# Substitutions in an antibody Fv against phosphocarrier protein NPr

Target, NPr from Alphaproteobacteria: MPTRRFEIVNEKGLHARASARFVETVELFDARARVARDGLVAEGDSLMGLLMLTASRGTTIEVEASGAEAEAMLDALGELIATRFGEEM

Starting Fv (H: marks the heavy chain and L: the light, each numbered sequentially): VH: QVQLQQSGPRLVRPSQTLSLTCAISGDSVTTIGAIWSWIRQSPSRGLEWLGRTFYHEEWYNDYAVSVKSRITVNPDTSRNQFTLQLNSVTPEDTALYYCARSSPSRGYFSSNYFEYWGQGTLVTVSS VL: QSALTQPASVSGSPGQSITISCTGTSSDARLRHDVNWYQQHPDKAPKVLLYEDSKRPSGVSSRFSGSKSGNTASLTISGLQAEDQADYHCSSKLRSNSWVFGGGTKLTVL

Folding the sequences together gives this model.
Amino acid sequence: MPTRRFEIVNEKGLHARASARFVETVELFDARARVARDGLVAEGDSLMGLLMLTASRGTTIEVEASGAEAEAMLDALGELIATRFGEEM
Amino acid sequence: QVQLQQSGPRLVRPSQTLSLTCAISGDSVTTIGAIWSWIRQSPSRGLEWLGRTFYHEEWYNDYAVSVKSRITVNPDTSRNQFTLQLNSVTPEDTALYYCARSSPSRGYFSSNYFEYWGQGTLVTVSS
Amino acid sequence: QSALTQPASVSGSPGQSITISCTGTSSDARLRHDVNWYQQHPDKAPKVLLYEDSKRPSGVSSRFSGSKSGNTASLTISGLQAEDQADYHCSSKLRSNSWVFGGGTKLTVL
């Protein structure tokens, strides 16, 4: 199962809007994402779960992917995070 | 111990709104990590998840695609309960309706199994 | 028709082991997420039997075990007893925030 680490770079971190965009991105793919921060785990398509991770700017999340499009999903998530979830800051 | 007590009418006419209430004891509707769902059961479709609400700084909802144009699930913090409203009902909405609470596992916030169930309310939609 | 397929019925004699399967029915209904199992006695609400594929809540007998491989989850009941006669439902999350149940399996204890 491919796994990648991403640093959160947008000012607000995985707050409600950013988490919603994360979920939307995961749902575009035939894949599953498990997202971890400091031993806490959430499914990548769970808004409530992602919010409870409390991943602020500067924190690193680990995303483990499975499924037919796992690598493509990880690529898209990396781009989403690197572009600050579409937020200016 | 968490207990869920349902109430509401058992007969609803077509085109009207089905409204059910689930009262919570032993927990709070605002408990972080708790998810409050409605599920129905019919002989033709079996168990069918309808929708949910949960609180994290604000209220969120998710609804099944099959009903999302007609459903609302509302919390009521003052009465520690949550409600189902299903608009424009037809006889195909006749079912045994359950409310349920999901609980996450410690450290795994997306575990979504229905641990506590209400007693069930049989709702008939007919003229 | 449910996105998760279960056999409509299974039967066994006291002391035997039986297995109930739960299979995704299409590429959109593949079992990528945790599978939960519920036991439902007549005129009762369902009761969670297994969660996260194979974990047992407190108070559930170790006679109940679960597994998942590929697109199929299995519930195994060993040492079958009369009180095991019930309906059994699998459940999982599919794409687009879709939580689904299998069609259910009626277990008869002979």

Every structure and binding outcome here comes from prediction, and nothing has been measured.

## Round 1: H:Y60F/H:Y108P

H:Y60F/H:Y108P ranks far worse than the starting design, which remains the parent sequence. In the parent, H:Tyr60 lies against target Leu47 and Leu51, while H:Tyr108 contacts target Val41 and hydrogen-bonds to Glu43. Both hydroxyls are removed, and proline also constrains the CDR-H3 backbone. The variant cannot be placed reliably on the target, and either change could be responsible.

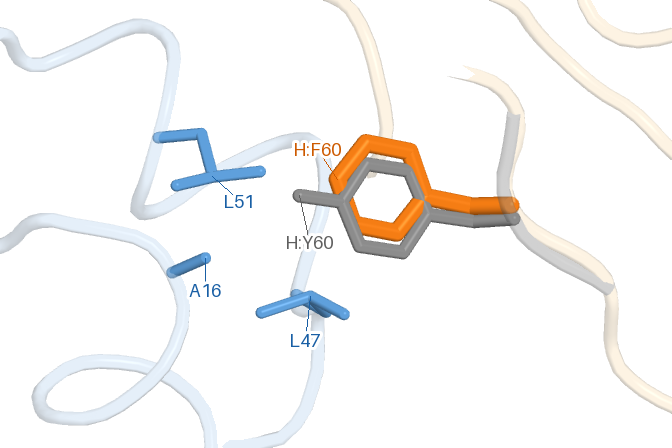
H:Y60F is overlaid on the parent pose near target Ala16, Leu47 and Leu51, with the old side chain gray, the new one orange and target residues blue. These views use one predicted model apiece and draw its polar contacts as dashes; the description keeps to bonds found in a majority of the models.

## Round 2: H:Y108K

H:Y108K scores far below the parent sequence. Lysine might seem a natural partner for target Glu43, but no dependable binding geometry emerges. A flexible, charged chain apparently cannot replace a ring that covers target Val41 while presenting a hydroxyl to Glu43.

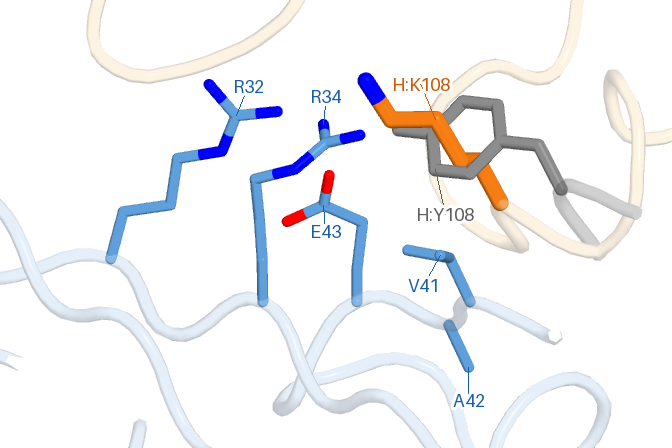
H:Y108K is superimposed on the parent pose beside target Arg34, Val41 and Glu43.

## Round 3: H:F109G/L:S27N

H:F109G/L:S27N is computed to be highly unfavorable. H:Phe109 normally sits among target Leu40, Met52 and Leu53, with its backbone hydrogen-bonded to that of Val41. Glycine offers this hydrophobic patch no side chain, and the variant's placement is uncertain. L:Ser27 has no consistent target contact, so the missing ring is the likelier cause.

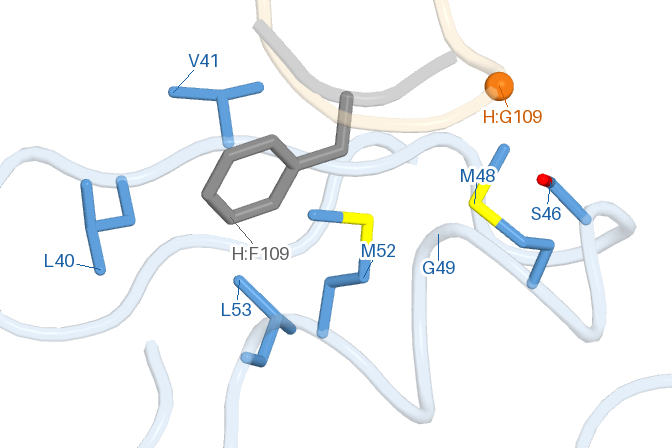
H:F109G is laid over the parent pose among target Leu40, Val41, Met52 and Leu53.

## Round 4: H:I35A

The H:I35A variant is predicted to bind more tightly and becomes the parent sequence. Both isoleucine and alanine at this CDR-H1 position only graze target Met48. The visible change is at target Met52, whose partner switches from H:Ile32 to H:Pro104. The smaller side chain may act indirectly, letting the heavy-chain loops settle differently against the helix.

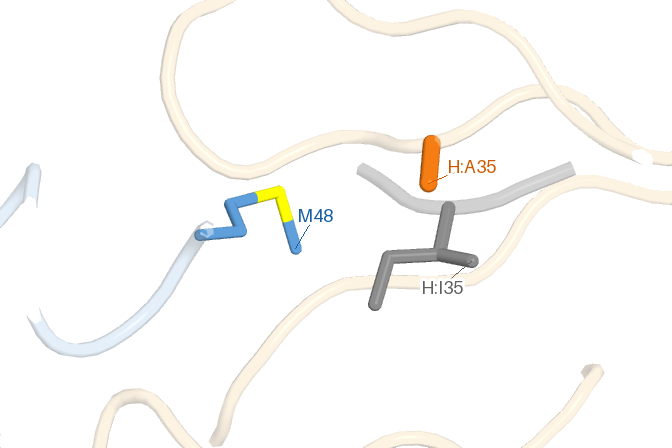
H:I35A is shown beside target Met48.

## Round 5: H:I32T/H:F54M

H:I32T/H:F54M is expected to hurt binding. H:Thr32 reaches target Met52, which the parent's isoleucine no longer does, and H:Pro104 loses that contact. In CDR-H2, H:Met54 still meets target Met48, now joined by H:His56. A flexible methionine may support Met48 less well than a flat ring, though the rearrangement at Met52 could also account for the result.

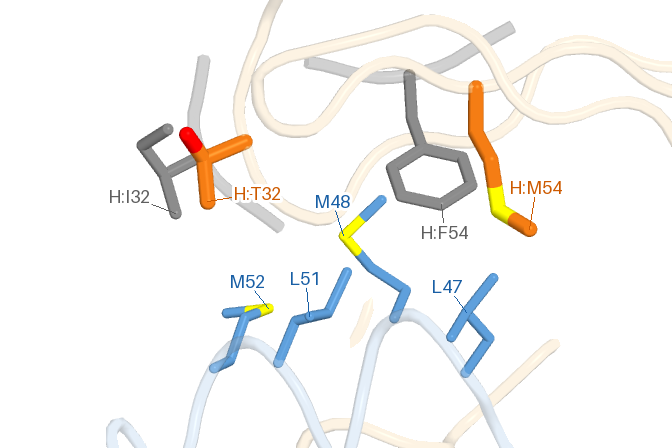
H:I32T and H:F54M appear with target Leu47, Met48, Leu51 and Met52.

## Round 6: H:Y108R/L:R32S

With H:Y108R/L:R32S, the design ranks worse. H:Arg108 forms a salt bridge with target Glu43 but gives up tyrosine's packing against Val41. L:Ser32 trades a salt bridge to target Asp30 for hydrogen bonds and packing with target Arg32. Target Met52 also passes from H:Pro104 back to H:Ile32. The new polar contacts seem not to repay these losses.

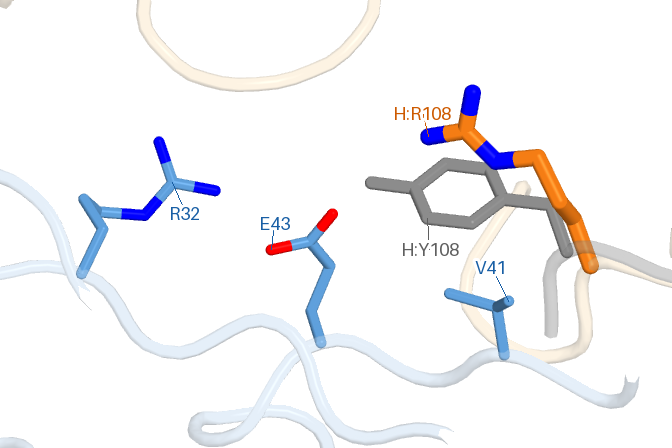
H:Y108R is drawn with target Arg32, Val41 and Glu43.

## Round 7: H:I32F

H:I32F scores below the parent sequence. The new ring reaches target Met52, but H:Pro104 loses its contact there and H:Phe109 loses target Leu53. Adding a hydrophobic contact from CDR-H1 appears to disturb more useful packing by CDR-H3.

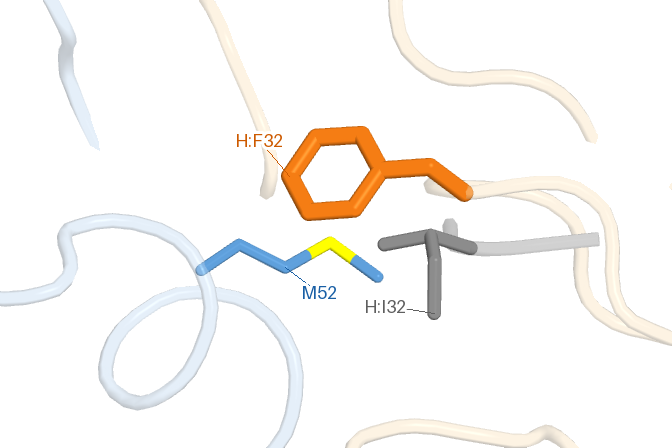
H:I32F is shown next to target Met52.

## Round 8: H:E58D

H:E58D ranks about level with the parent sequence and is not kept. Shortening this CDR-H2 side chain preserves its charge and removes only a glancing contact with target Ala16. Hydrogen bonds appear from H:Ser110 to target Ser46 and from L:Arg32 to target Arg32, without evident benefit.

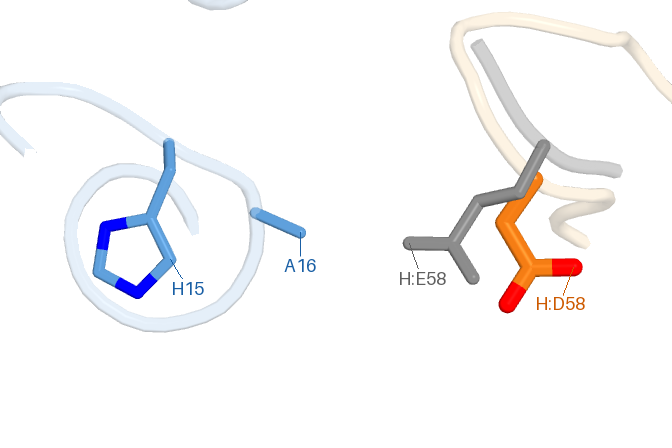
H:E58D appears with target His15 and Ala16.

## Round 9: H:E57D

H:E57D is computed to be roughly neutral, so the parent sequence stands. Neither acidic side chain holds a lasting contact with the target, which probably explains the tolerance. The bond from H:Ser110 to target Ser46 appears here too.

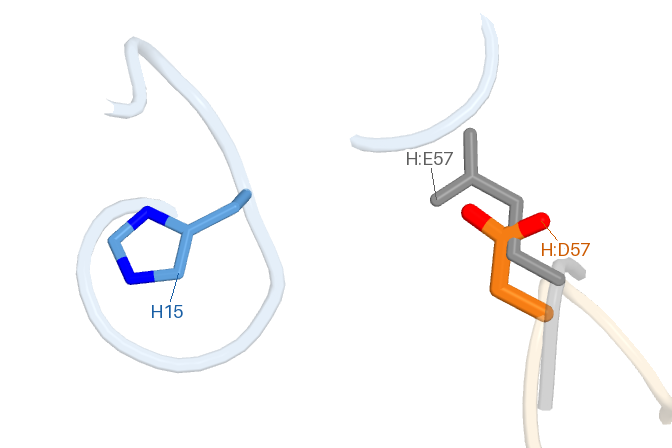
H:E57D is drawn with target His15.

## Round 10: H:E57G/H:E58D

H:E57G/H:E58D scores about the same as the parent sequence and is not carried forward. Neither new residue engages the target, although L:Arg32 gains a backbone hydrogen bond with target Arg32. Even removing a charge makes little difference, suggesting that these positions lie outside the working interface.

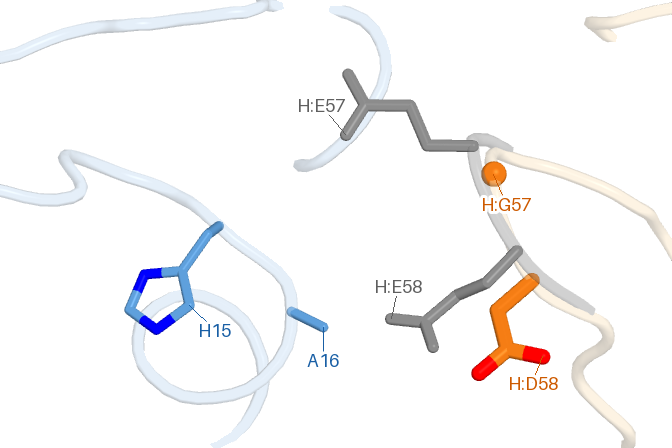
H:E57G and H:E58D are shown with target His15 and Ala16.

## Round 11: H:G107R/L:K93R

H:G107R/L:K93R is expected to help binding, and both substitutions enter the parent sequence. H:Arg107 keeps glycine's backbone hydrogen bond to target Val41 and adds packing against Leu40, plausibly through the aliphatic part of its side chain. In CDR-L3, L:Arg93 preserves the salt bridge to target Asp45, though not lysine's bond to its backbone. Elsewhere, L:Arg32 gains a backbone hydrogen bond with target Arg32, and L:Arg95 loses one to target Glu27. The added packing is an attractive explanation, but neither substitution is tested alone.

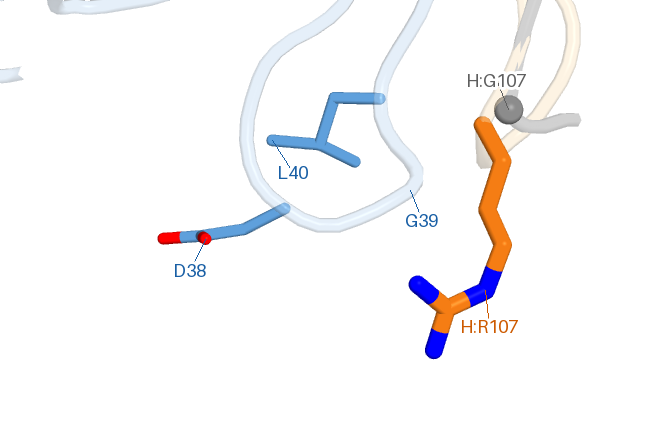
H:G107R appears beside target Asp38, Gly39 and Leu40.

## Round 12: H:Y108L/L:R93K

The H:Y108L/L:R93K variant is predicted to bind more weakly. Leucine still covers target Val41 but cannot hydrogen-bond to Glu43, while the restored lysine keeps the salt bridge to target Asp45. Contacts from H:Ala35 to target Met48 and from H:Pro104 to target Met52 also disappear. The result fits a need for both tyrosine's ring and its hydroxyl, although the light-chain reversion may contribute.

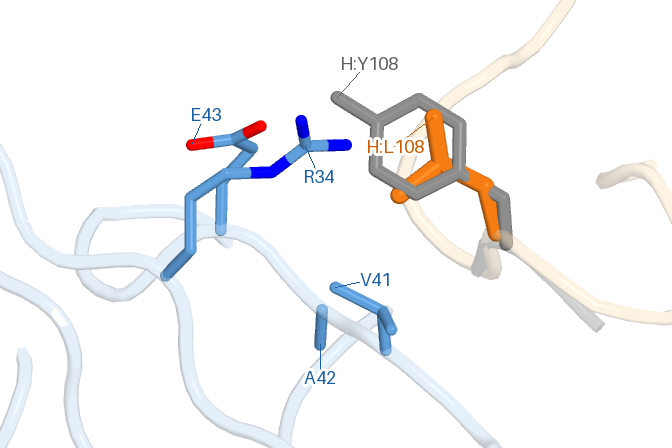
H:Y108L is drawn among target Arg34, Val41, Ala42 and Glu43.

## Round 13: H:S110G/L:A29V

H:S110G/L:A29V is computed to be favorable and gives the new parent sequence. H:Gly110 gives up serine's packing and hydrogen bond at target Glu43, and H:Ala35 loses contact with target Met48. In exchange, H:Tyr108 gains packing and a hydrogen bond with target Arg34, and H:Phe109 adds packing against target Val41. Glycine may give CDR-H3 the freedom to seat its aromatic residues more closely. Neither residue at L:29 makes a steady target contact, but an indirect effect of valine remains possible.

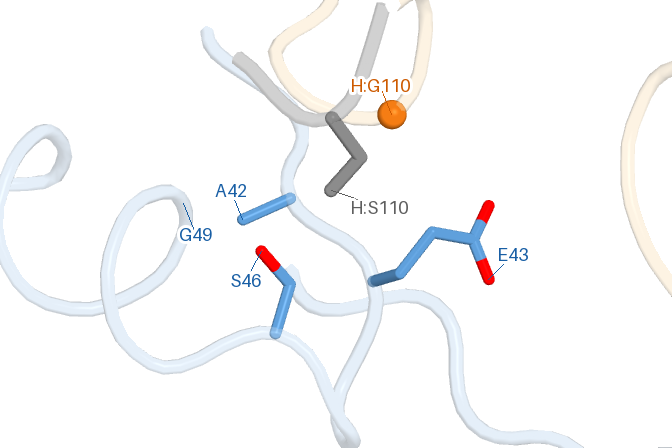
H:S110G is shown with target Ala42, Glu43, Ser46 and Gly49.

## Round 14: H:F109Q/L:H33N

H:F109Q/L:H33N ranks far worse than the parent sequence. H:Phe109 now fills a pocket formed by target Leu40, Val41, Ala42, Gly49, Met52 and Leu53. Glutamine keeps the backbone hydrogen bond but packs against only Leu40 and Met52, and its polar amide probably suits this pocket poorly. L:Asn33 loses histidine's hydrogen bond to target Asp45, so both chains give up contacts.

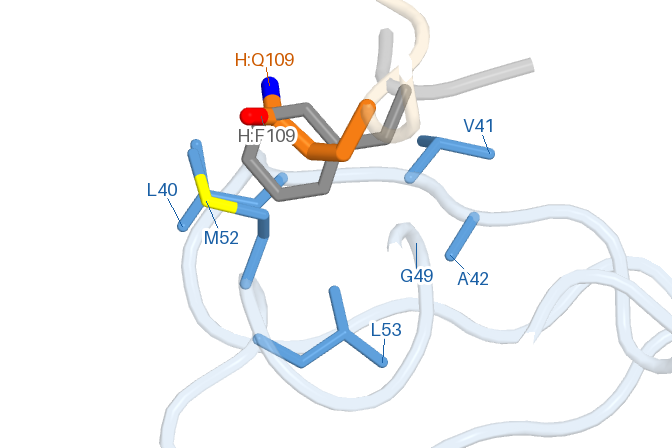
H:F109Q appears among target Leu40, Val41, Ala42, Gly49, Met52 and Leu53.

## Round 15: H:F109V/L:H33G

H:F109V/L:H33G is expected to hurt binding. Valine retains the backbone bond and much of the pocket, but loses packing with target Val41 and Leu53. L:Gly33 drops the bond to target Asp45, while L:Arg93 gains a salt bridge to target Glu43. The penalty is milder than in round 14, consistent with a preference for nonpolar side chains in the pocket, though the light-chain substitutions also differ.

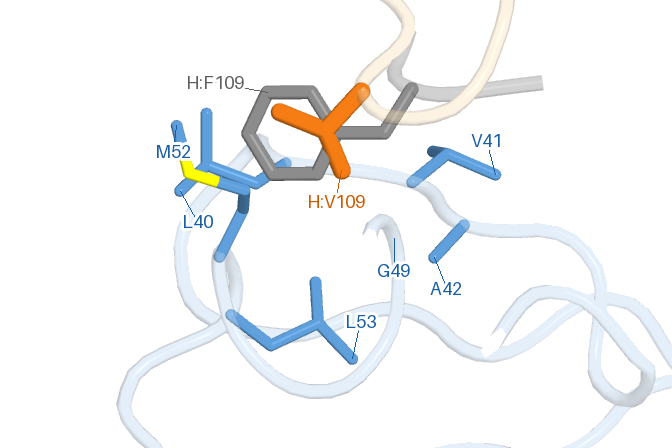
H:F109V is drawn with target Leu40, Val41, Ala42, Gly49, Met52 and Leu53.

## Round 16: H:F54Q

With H:F54Q alone, the Fv is predicted to bind far more weakly. Glutamine still touches target Met48, and H:His56 and H:Tyr60 move into contact with it too. However, CDR-H3 loses packing from H:Pro104 to target Met52 and from H:Phe109 to target Val41, along with the hydrogen bond from H:Tyr108 to target Arg34. Aromatic rings pair well with methionine, and this one may also help position the rest of the interface.

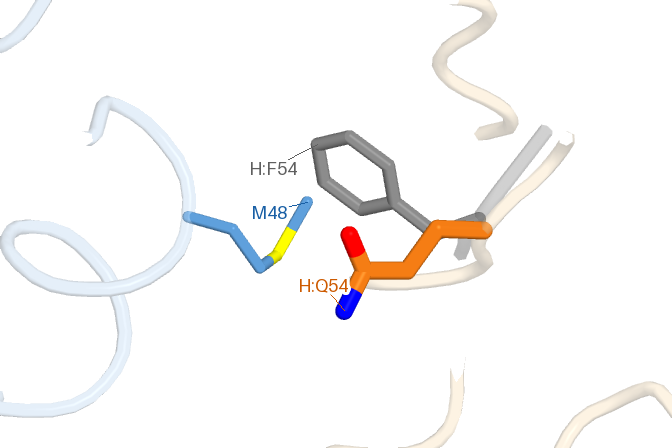
H:F54Q is shown against target Met48.

## Round 17: H:A34M/H:R107P

H:A34M/H:R107P scores far below the parent sequence. The direct contacts do not explain this: H:Met34, like alanine, only brushes target Met48, and H:Pro107 keeps arginine's contacts with target Leu40 and Val41. Nearby, H:Pro104 loses target Met52, H:Tyr108 its bond to target Arg34, and H:Phe109 its contact with target Gly49. Proline's rigidity or methionine's bulk may distort the loops.

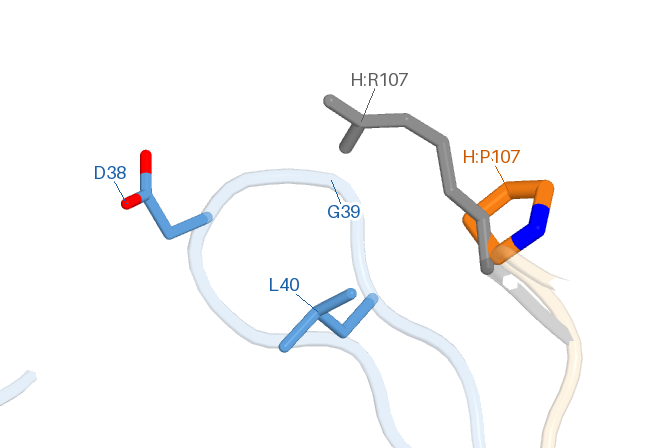
H:R107P appears with target Asp38, Gly39 and Leu40.

## Round 18: H:F54G/L:D34S

H:F54G/L:D34S is computed to be strongly unfavorable. Glycine removes the ring that rests on target Met48, and no trustworthy complex is predicted. L:Asp34 only skims target Arg32 and Arg34 in the parent, so the heavy-chain change is the likelier cause, in line with round 16.

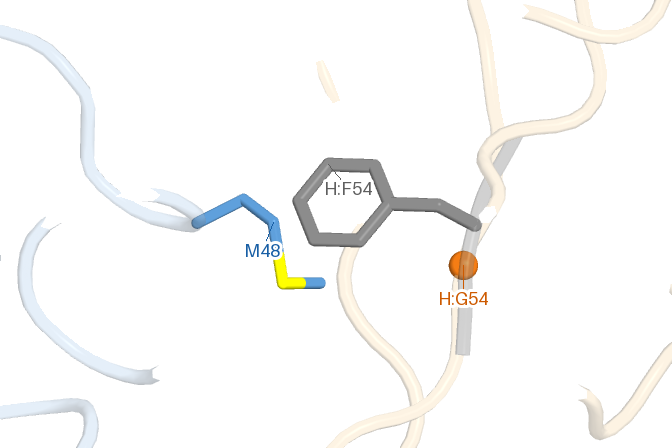
H:F54G is drawn beside target Met48.

## Final design: H:I35A/H:G107R/H:S110G/L:A29V/L:K93R

The best design is the parent sequence from round 13, which also carries the substitutions of rounds 4 and 11. It ranks far better than the start, and its interface is predicted with confidence.

Final Fv: VH: QVQLQQSGPRLVRPSQTLSLTCAISGDSVTTIGAAWSWIRQSPSRGLEWLGRTFYHEEWYNDYAVSVKSRITVNPDTSRNQFTLQLNSVTPEDTALYYCARSSPSRRYFGSNYFEYWGQGTLVTVSS VL: QSALTQPASVSGSPGQSITISCTGTSSDVRLRHDVNWYQQHPDKAPKVLLYEDSKRPSGVSSRFSGSKSGNTASLTISGLQAEDQADYHCSSRLRSNSWVFGGGTKLTVL

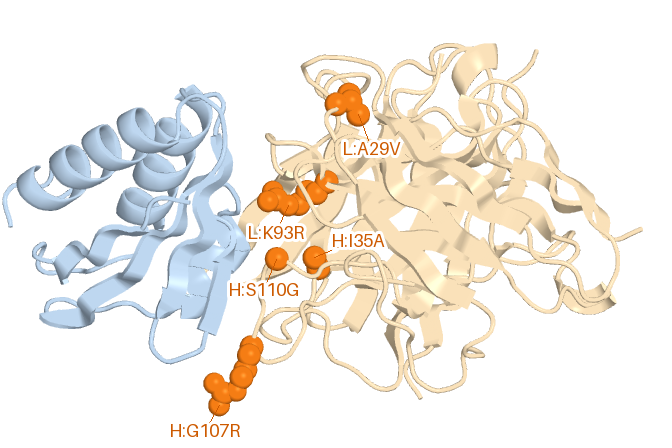
The final complex shows the target in pale blue and the Fv in pale orange, with side chains that differ from the start as orange spheres.

## What the predictions favor against NPr

The predictions favor three aromatic anchors. H:Phe109 fills the hydrophobic pocket between the target's Leu40 strand and Met52 helix, H:Phe54 covers target Met48, and H:Tyr108 combines packing on target Val41 with hydrogen bonds to Arg34 and Glu43. The backbones of H:Arg107 and H:Phe109 pair with target Val41, while H:His56, H:Tyr60 and H:Pro104 cover more of the helix's nonpolar face.

The light chain supplies mostly polar partners: L:Arg32 for target Asp30, L:His33 and L:Arg93 for target Asp45, and L:Arg95 for the target backbone around Glu27. Alanine is favored over isoleucine at H:35. H:Arg107 with L:Arg93, and H:Gly110 with L:Val29, are supported only as pairs. H:57 and H:58 tolerate the substitutions tried but gain nothing from them.

The predictions argue against replacing the anchors, since every variant that does so ranks worse, even when it gains a salt bridge. They also discourage proline at H:107 or H:108, although both come with a second substitution, and extra bulk at H:32. Many weaker-scoring variants lose the contact between H:Pro104 and target Met52, which suggests that a new contact is worth having only if CDR-H3 stays well seated.